# Editing a minibinder against a DUF306 protein

The target is a DUF306 domain-containing protein from Gammaproteobacteria.

Target sequence: MMKMRFFNRWAHMVFLLCNIVLVPASYAAEELVDFDITGSWASEPQLGQLGFVQISYTFSQDGTFMQKADFKSFCGMGAVTPDCDYFWNVSQGKYSLSGSLLKLHHERASSHLKYQGKAEPVLRDMEMQPMTEEMRLSVDQGKLVFTNKKGKAQVFSPVTAGD

Starting binder: DDDDDEDEQIFRFISLAKNFIEAELAKDDDGDDDENIKKTASLINFAKKYINIIKSQNTKSDKFKKLTIRLEKLLPKLKKKLKKLKQ

Computed backbone of the complex, before any changes:
């Protein structure tokens, strides 16, 4: 009886070691297979001396995206830039997701500056050289994690409609 | 090193800000002289702050160096416009 239990435990350990060697790549690949990234996602990363930037992405079913970047501290940098209230950018283009590789092809952009006491922002459609951003996408507890080539991550939470 | 590729978001945001300053500089000075003075002074401050942001990144990237040069070239043009508005 002891030899049979010991033999089964030894065979079980060999099986577990083989599974450990094979499992990491297989489970990581499955985590991304059917996640639908369409919708709106927001983050507030610190971008060096730009400070905290509120970034949102909206991914549409038609393969287009919109990025909004709100520079919340921009108008407060130093003595408040005269009459500056809000400054933000909008960038738009097409996206693709191949496995975990997210590509964002930026096609057009605009800058928006709202002055204090004005109802409407000043809109500038900007000449933008088309460019493609590439990043690794993963999902962690219902959040999008965008990881750049240096392994730095930005974590985006879903935006609830109306809030 | 490859820090240039990781700073692509920062480069893009500052490039858009540079383009915004260029577009505002190229516009006619319609309307109130006091409002145009405030706007032009604000654009000078924006350009200076973005130059300092790039320099604080301590990057050796050619694209950031070129962006700094372009922003620095805007400063004398903006200062000349500000002087004209104040006469």
């Amino acid at each position: 009886m002891m030899k049979m239990r010991f033999f089964n435990r030894w065979a079980h350990m060999v099986f577990l070691l083989c599974n450990i060697v094979l499992v990491p790549a297989s489970y990581a690949a499955e985590e991304l297979v059917d996640f639908d990234i369409t919708g709106s996602w927001a983050s507030e990363p610190q971008l060096g001396q730009l400070g905290f930037v509120q970034i949102s992405y909206t991914f549409s079913q038609d393969g287009t995206f919109m990025q909004k970047a709100d520079f919340k501290s921009f108008c407060g940098m130093g003595a408040v830039t005269p009459d500056c209230d809000y400054f933000w950018n909008v960038s738009q283009g097409k996206y693709s997701l191949s496995g975990s590789l997210l590509k964002l092809h930026h096609e057009r952009a605009s800058s928006h500056l709202k002055y204090q006491g004005k109802a409407e922002p000043v809109l500038r459609d900007m000449e933008m050289q088309p460019m493609t951003e590439e990043m690794r996408l993963s999902v962690d507890q219902g959040k999008l994690v965008f990881t750049n080539k240096k392994g730095k991550a930005q974590v985006f939470s879903p935006v609830t409609a109306g809030d | 090193d490859d820090d240039d590729d990781e700073d692509e978001q920062i480069f893009r945001f500052i490039s858009l800000a540079k383009n915004f300053i260029e577009a505002e500089l190229a516009k006619d000075d319609d309307g109130d002289d006091d409002e145009n003075i405030k706007k032009t002074a604000s654009l000078i401050n924006f350009a200076k702050k973005y130059i300092n942001i790039i320099k604080s990144q301590n990057t050796k990237s050619d694209k950031f160096k070129k962006l700094t040069i372009r922003l620095e070239k805007l400063l004398p043009k903006l200062k000349k416009k500000l002087k004209k508005l104040k006469q």

Every structure and effect here is a computed prediction, with no binding measurements behind it.

1. Q: What happens with glutamine in place of the binder's Glu8 and tyrosine in place of Phe46? Glu8 has no lasting contact, while Phe46 rests on target Phe74. A: Predicted binding is much weaker, with no reliable pose. Tyrosine's hydroxyl may be unwelcome in a nonpolar contact, though the two edits cannot be separated. The starting design stays the parent.

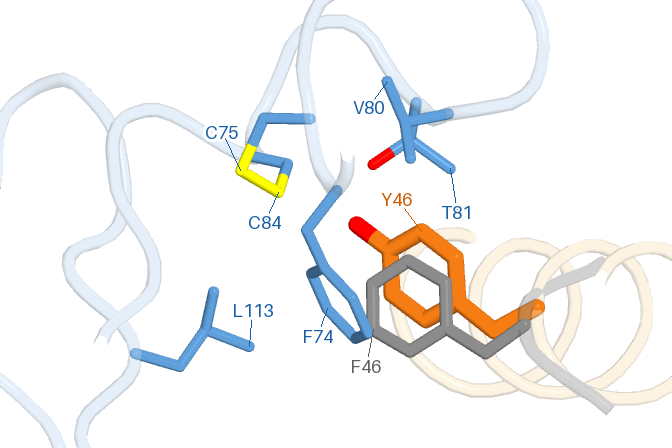
Tyrosine in place of Phe46 near target Phe74, with the old side chain gray, the new one orange and target residues blue. Here and below, any dashes link polar atoms that lie close in one sampled model; the description keeps to bonds found in a majority of the models.

2. Q: How about valine in place of Phe13 and arginine in place of Lys39? Phe13 touches target Leu47, Leu50, Ile55, Gln67, Ala69 and Phe71, and Lys39 grazes target Tyr115. A: Computed binding goes down sharply. Arg39 leans on Tyr115, but Val13 keeps only Leu50 and Phe71, perhaps giving up packing with nothing to replace it.

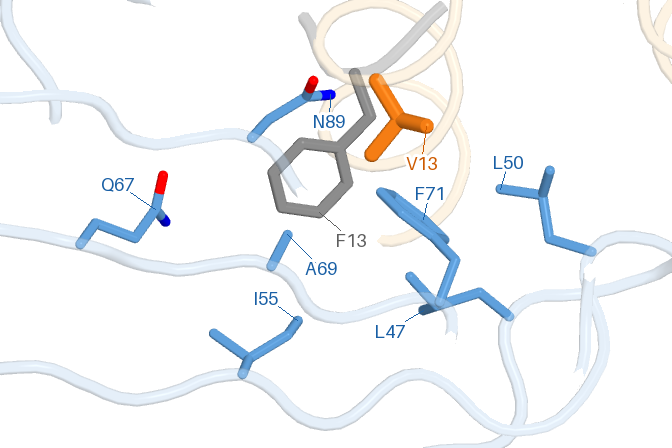
Valine in place of Phe13, with target Leu50, Ala69 and Phe71.

3. Q: What about alanine in place of Glu6, lysine in place of Arg12 and tyrosine in place of Phe20? Glu6 brushes target Asn148 and Lys152. Arg12 hydrogen-bonds to target Gln67, touches Met131 and pairs with Glu133, while Phe20 lies against target Ser111, Leu113, Arg124 and Met126. A: The mutant is predicted to bind far more weakly, and its placement is uncertain. Lysine may not reproduce arginine's hydrogen bonds, or the added hydroxyl may fit poorly.

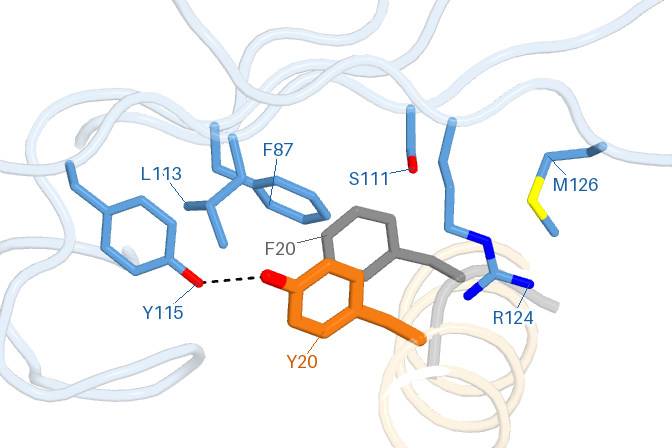
Tyrosine in place of Phe20, with target Leu113, Arg124 and Met126.

4. Q: And alanine in place of Phe20, with phenylalanine in place of Ile53? Phe20 covers the target patch around Leu113, and Ile53 meets target Gln49 and Leu50. A: The pair is computed to be strongly unfavorable. No convincing pose emerges; plausibly one edit leaves a hole while the other crowds its neighbors.

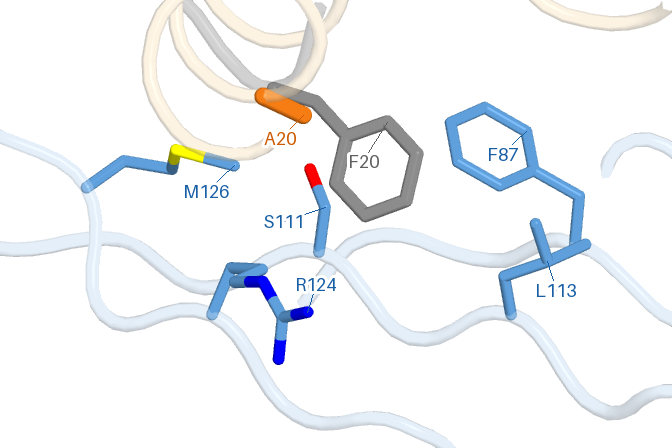
Alanine in place of Phe20, laid onto the parent's pose near target Leu113 and Met126.

5. Q: What comes of glutamate in place of Lys39, asparagine in place of Ser42, phenylalanine in place of Tyr50 and valine in place of Ile53? In this second helix, Lys39 grazes target Tyr115, Ser42 skims Thr81 and Pro82, Tyr50 touches Phe74, and Ile53 meets Gln49 and Leu50. A: Predicted binding is stronger, and this mutant becomes the parent. Glu39 forms a salt bridge with target Lys118, Asn42 hydrogen-bonds to Thr81, and both pack against Tyr115. Phe50 reaches target Leu50, Phe74 and Phe87, while Val53 keeps the old partners. Complementary charge and better nonpolar packing could both contribute.

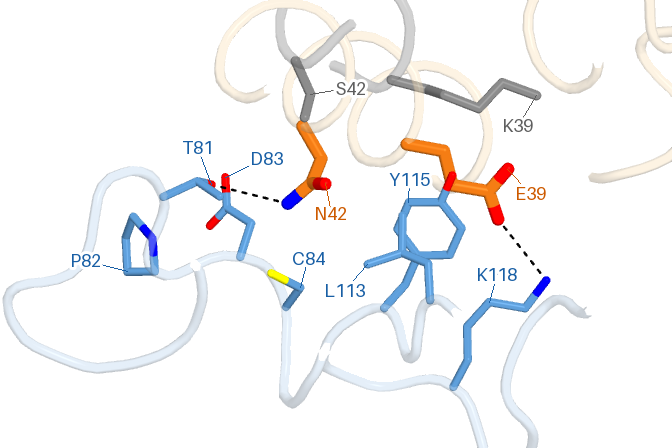
Asparagine in place of Ser42 and glutamate in place of Lys39, with target Thr81, Tyr115 and Lys118.

6. Q: What follows from asparagine in place of Lys27, valine in place of Glu39, asparagine in place of Leu43 and arginine in place of Lys49? Lys27 sits near the like-charged target Arg124, and Glu39 pairs with Lys118. Leu43 brushes target Tyr115, and Lys49 lies on Phe74 and Val80. A: Computed binding drops steeply, leaving no trustworthy pose. Losing the Glu39 salt bridge is one candidate cause among several.

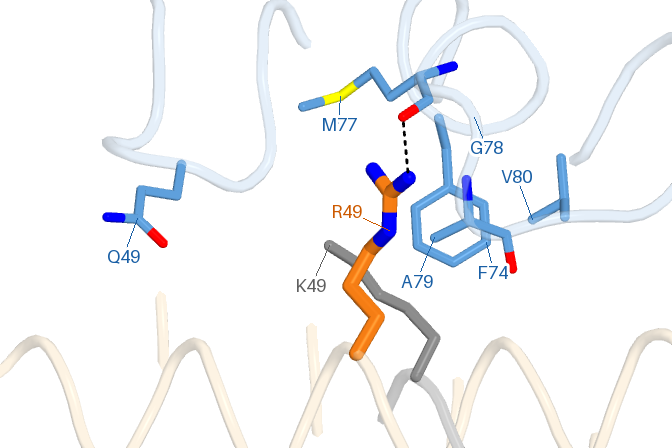
Arginine in place of Lys49, with target Phe74, Met77 and Val80.

7. Q: How does the binder take arginine in place of Glu24, tyrosine in place of Phe46 and asparagine in place of Ser56? Glu24 bonds to target Tyr115 and Arg124, and Ser56 touches Gln49. Phe46 now nestles among target Phe74, Val80, Thr81, Cys84, Phe87 and Leu113. A: Predicted binding is far weaker, and the complex is poorly defined. Arg24 would bring positive charge toward target Arg124, and Tyr46 a hydroxyl into largely nonpolar surroundings.

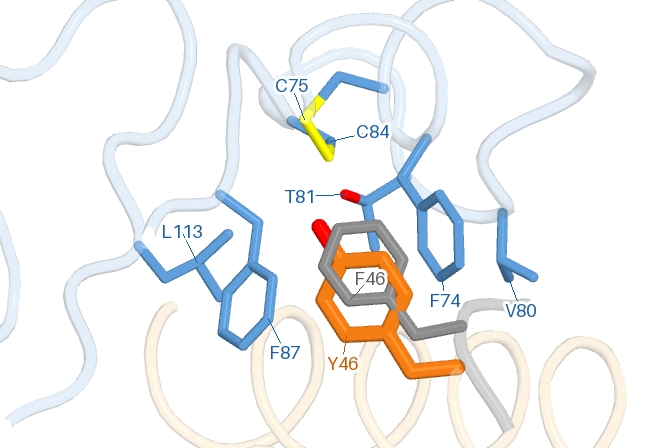
Tyrosine in place of Phe46, with target Phe74, Cys84, Phe87 and Leu113.

8. Q: What about leucine in place of Asp4, serine in place of Phe20, tyrosine in place of Glu24 and alanine in place of Phe46? Asp4 pairs with target Lys152 and Glu24 with Arg124, while both phenylalanines touch target Phe87 and Leu113, among others. A: Computed binding goes down a long way. The binder shifts, and Leu4 finds a target patch including Phe146 and Phe156. However, Ser20 and Tyr24 make only glancing contact, and Ala46 makes none that lasts. Packing at the binder's tip apparently cannot repay those central losses.

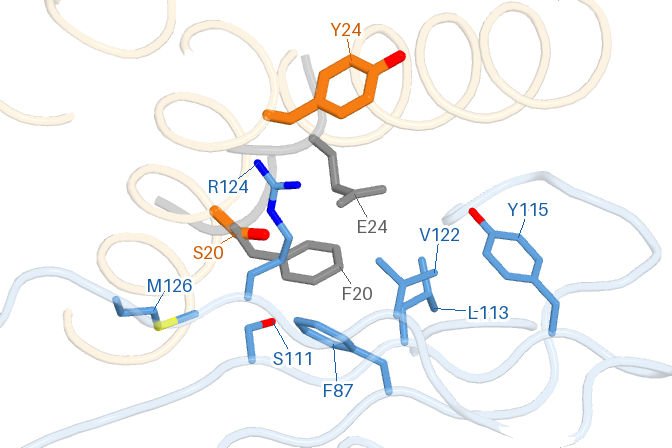
Serine in place of Phe20 and tyrosine in place of Glu24, with target Leu113, Tyr115 and Arg124.

9. Q: And tyrosine in place of Asp4, with serine in place of Lys49? Asp4 has its salt bridge to target Lys152, and Lys49 lies along Phe74 and Val80. A: This mutant is predicted to bind more weakly. Tyr4 trades the salt bridge for packing on target Lys150, and Ser49 hardly reaches lysine's former partners. Lysine's long carbon chain probably provides useful packing.

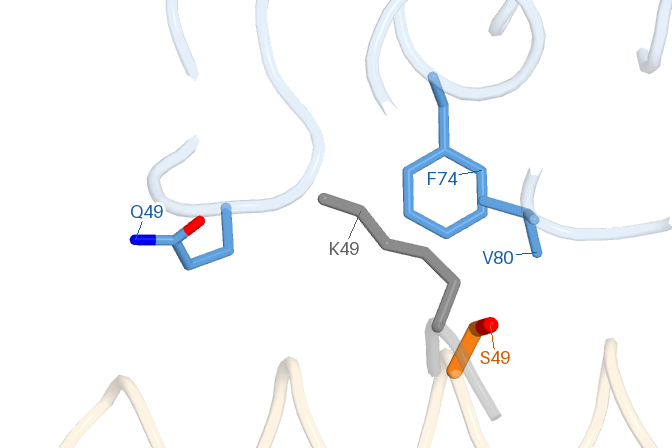
Serine in place of Lys49, with target Phe74 and Val80.

10. Q: What do glutamine in place of Glu35 and lysine in place of Phe50 do? Glu35 just reaches target Lys118, while Phe50 sits against target Leu50, Phe74 and Phe87. A: Together they are computed to be very unfavorable. The model finds no dependable pose, likely because a charged side chain suits that greasy cluster poorly.

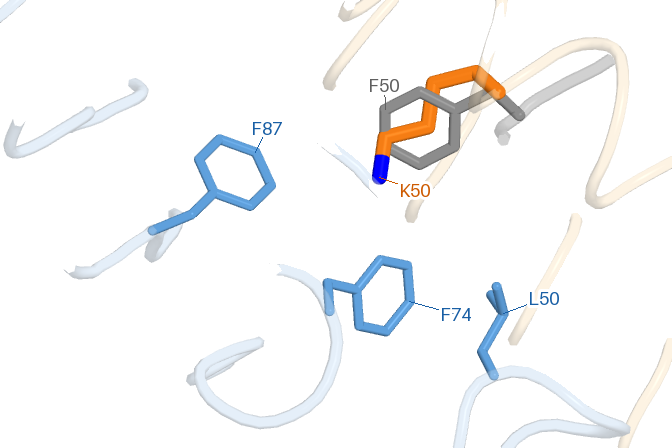
Lysine in place of Phe50, with target Leu50, Phe74 and Phe87.

11. Q: How about arginine in place of Glu39 and alanine in place of Phe46? Glu39 engages target Tyr115 and Lys118, and Phe46 fills the space around target Cys84, Phe87 and Leu113. A: Predicted binding is much weaker, with no settled arrangement. Charge repulsion from target Lys118 and the missing aromatic ring are both plausible causes.

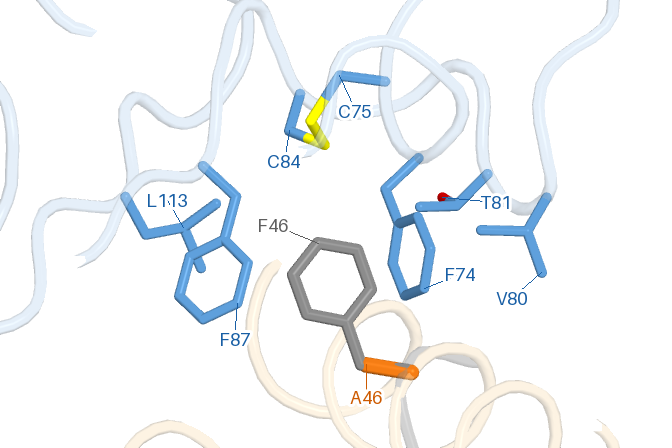
Alanine in place of Phe46, laid onto the parent's pose near target Cys84, Phe87 and Leu113.

12. Q: What happens with serine in place of Gln9 and alanine in place of Asn42? Gln9 hydrogen-bonds to target Gln154, while Asn42 bonds to Thr81 and touches Tyr115. A: Computed binding goes up, making this the new parent. Ser9 hydrogen-bonds to target Glu133, Ala42 fits against Pro82 and Tyr115, and the binder's Leu43 also settles on Tyr115. Small, helix-friendly alanine may allow a closer fit, which suggests the Thr81 hydrogen bond is dispensable.

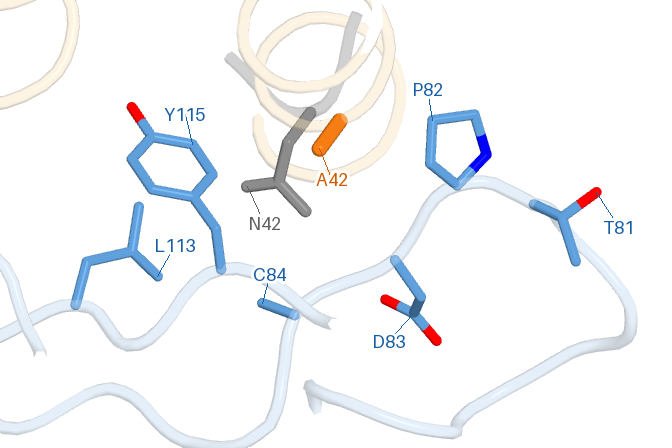
Alanine in place of Asn42, with target Thr81, Pro82 and Tyr115.

13. Q: What about isoleucine in place of Ala41, aspartate in place of Phe46, arginine in place of Lys49 and isoleucine in place of Val53? Ala41 touches target Pro82, Phe46 meets Cys84, Phe87 and Leu113, and Val53 meets Phe52 and Phe74. Lys49 now bonds to the target backbone at Phe74 and Met77 and pairs with Asp83. A: The mutant is predicted to bind much more weakly and has no credible pose. Putting aspartate's charge in a nonpolar pocket is the leading suspect.

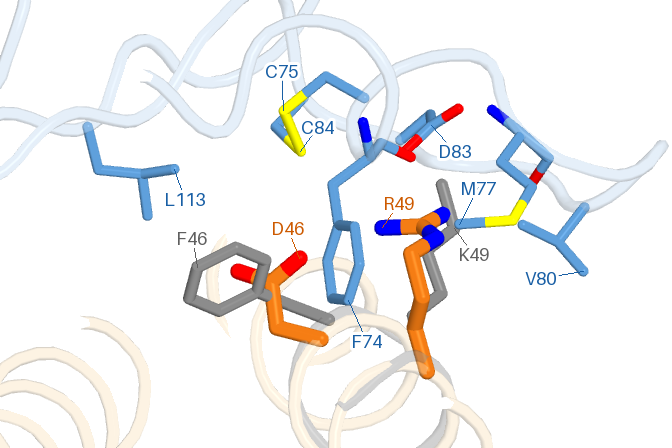
Arginine in place of Lys49 and aspartate in place of Phe46, laid onto the parent's pose near target Phe74, Asp83 and Leu113.

14. Q: What comes of asparagine in place of Phe13, leucine in place of Lys38 and leucine in place of Val53? Phe13 contacts target Gln67, Ala69, Phe71, Asn89 and Ser91, its backbone bonding to Asn89. Lys38 skims target Pro82, and Val53 touches Phe52 and Phe74. A: Predicted binding is stronger, so these edits join the parent. Asn13 keeps Ala69, Phe71 and the backbone bond, and adds a side-chain hydrogen bond to Asn89. Leu38 packs against target Pro82 and Leu53 against target Leu50, although Ser9 loses its bond to Glu133. Asparagine may offset its smaller size with a polar contact that valine cannot make, though the leucines could account for the gain.

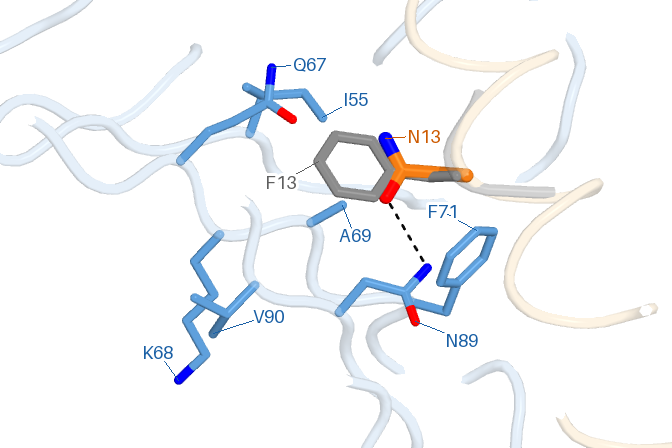
Asparagine in place of Phe13, with target Ala69, Phe71 and Asn89.

15. Q: And phenylalanine in place of Arg12, glutamine in place of Ala23 and serine in place of Asn52? Arg12 bonds to target Gln67 and Glu133, Ala23 touches Arg124, and Asn52 has no regular partner. A: Computed binding is essentially unchanged, and the parent stays. Phe12 packs against target Ser91, His106, Met128 and Met131, Gln23 adds a hydrogen bond to the Asp125 backbone, and Ser52 remains free. The new contacts seem to balance the lost polar ones.

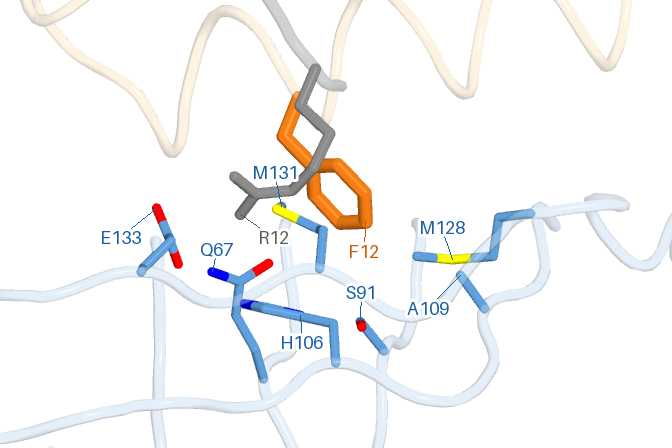
Phenylalanine in place of Arg12, with target His106, Met128, Met131 and Glu133.

16. Q: How about valine in place of Ile10, proline in place of Ala23 and leucine in place of Glu24? Ile10 touches target Leu47, Leu50 and Val53. Ala23 rests on target Arg124, while Glu24 bonds to Arg124 and Tyr115. A: The combination is computed to be highly unfavorable. Val10 now meets target Phe52 and Val53, Pro23 loses steady contact, and Leu24 only grazes Arg124. Proline probably disturbs the first helix, and leucine cannot replace glutamate's polar bonds.

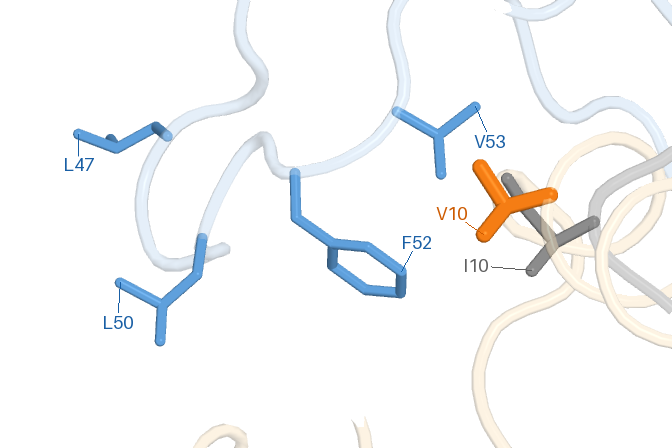
Valine in place of Ile10, with target Leu47, Leu50, Phe52 and Val53.

The best design is mutant 14, which carries Ser9, Asn13, Leu38, Glu39, Ala42, Phe50 and Leu53. It is predicted to bind far more tightly than the start, with a confidently modelled interface.

Final binder: DDDDDEDESIFRNISLAKNFIEAELAKDDDGDDDENILETAALINFAKKFINLIKSQNTKSDKFKKLTIRLEKLLPKLKKKLKKLKQ

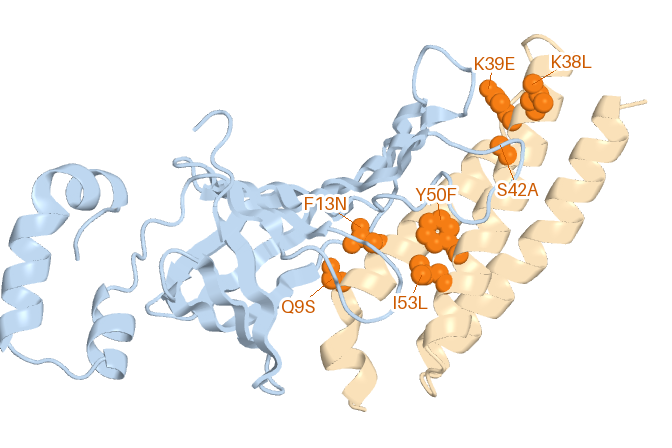
The final complex, with the target pale blue, the binder pale orange and side chains that differ from the start as orange spheres.

What does this target want? Every mutant combines edits, so individual preferences are inferences. The predictions favor phenylalanine at binder positions 20, 46 and 50, covering the target surface around Phe74, Phe87 and Leu113. They also favor compact Ala42 beside target Pro82 and Tyr115, with nonpolar Ile10, Leu38 and Leu53 adding packing.

Around that core, the predictions favor binder Glu24 and Glu39 opposite target Arg124 and Lys118, and binder Lys49 reaching target Asp83 and the nearby backbone. Binder position 13 accepts asparagine bonded to target Asn89, while position 12 appears to take either arginine or phenylalanine. The edits to avoid are small, charged or hydroxyl-bearing replacements for the three phenylalanines, positive charge at 24 or 39, and proline within the first helix.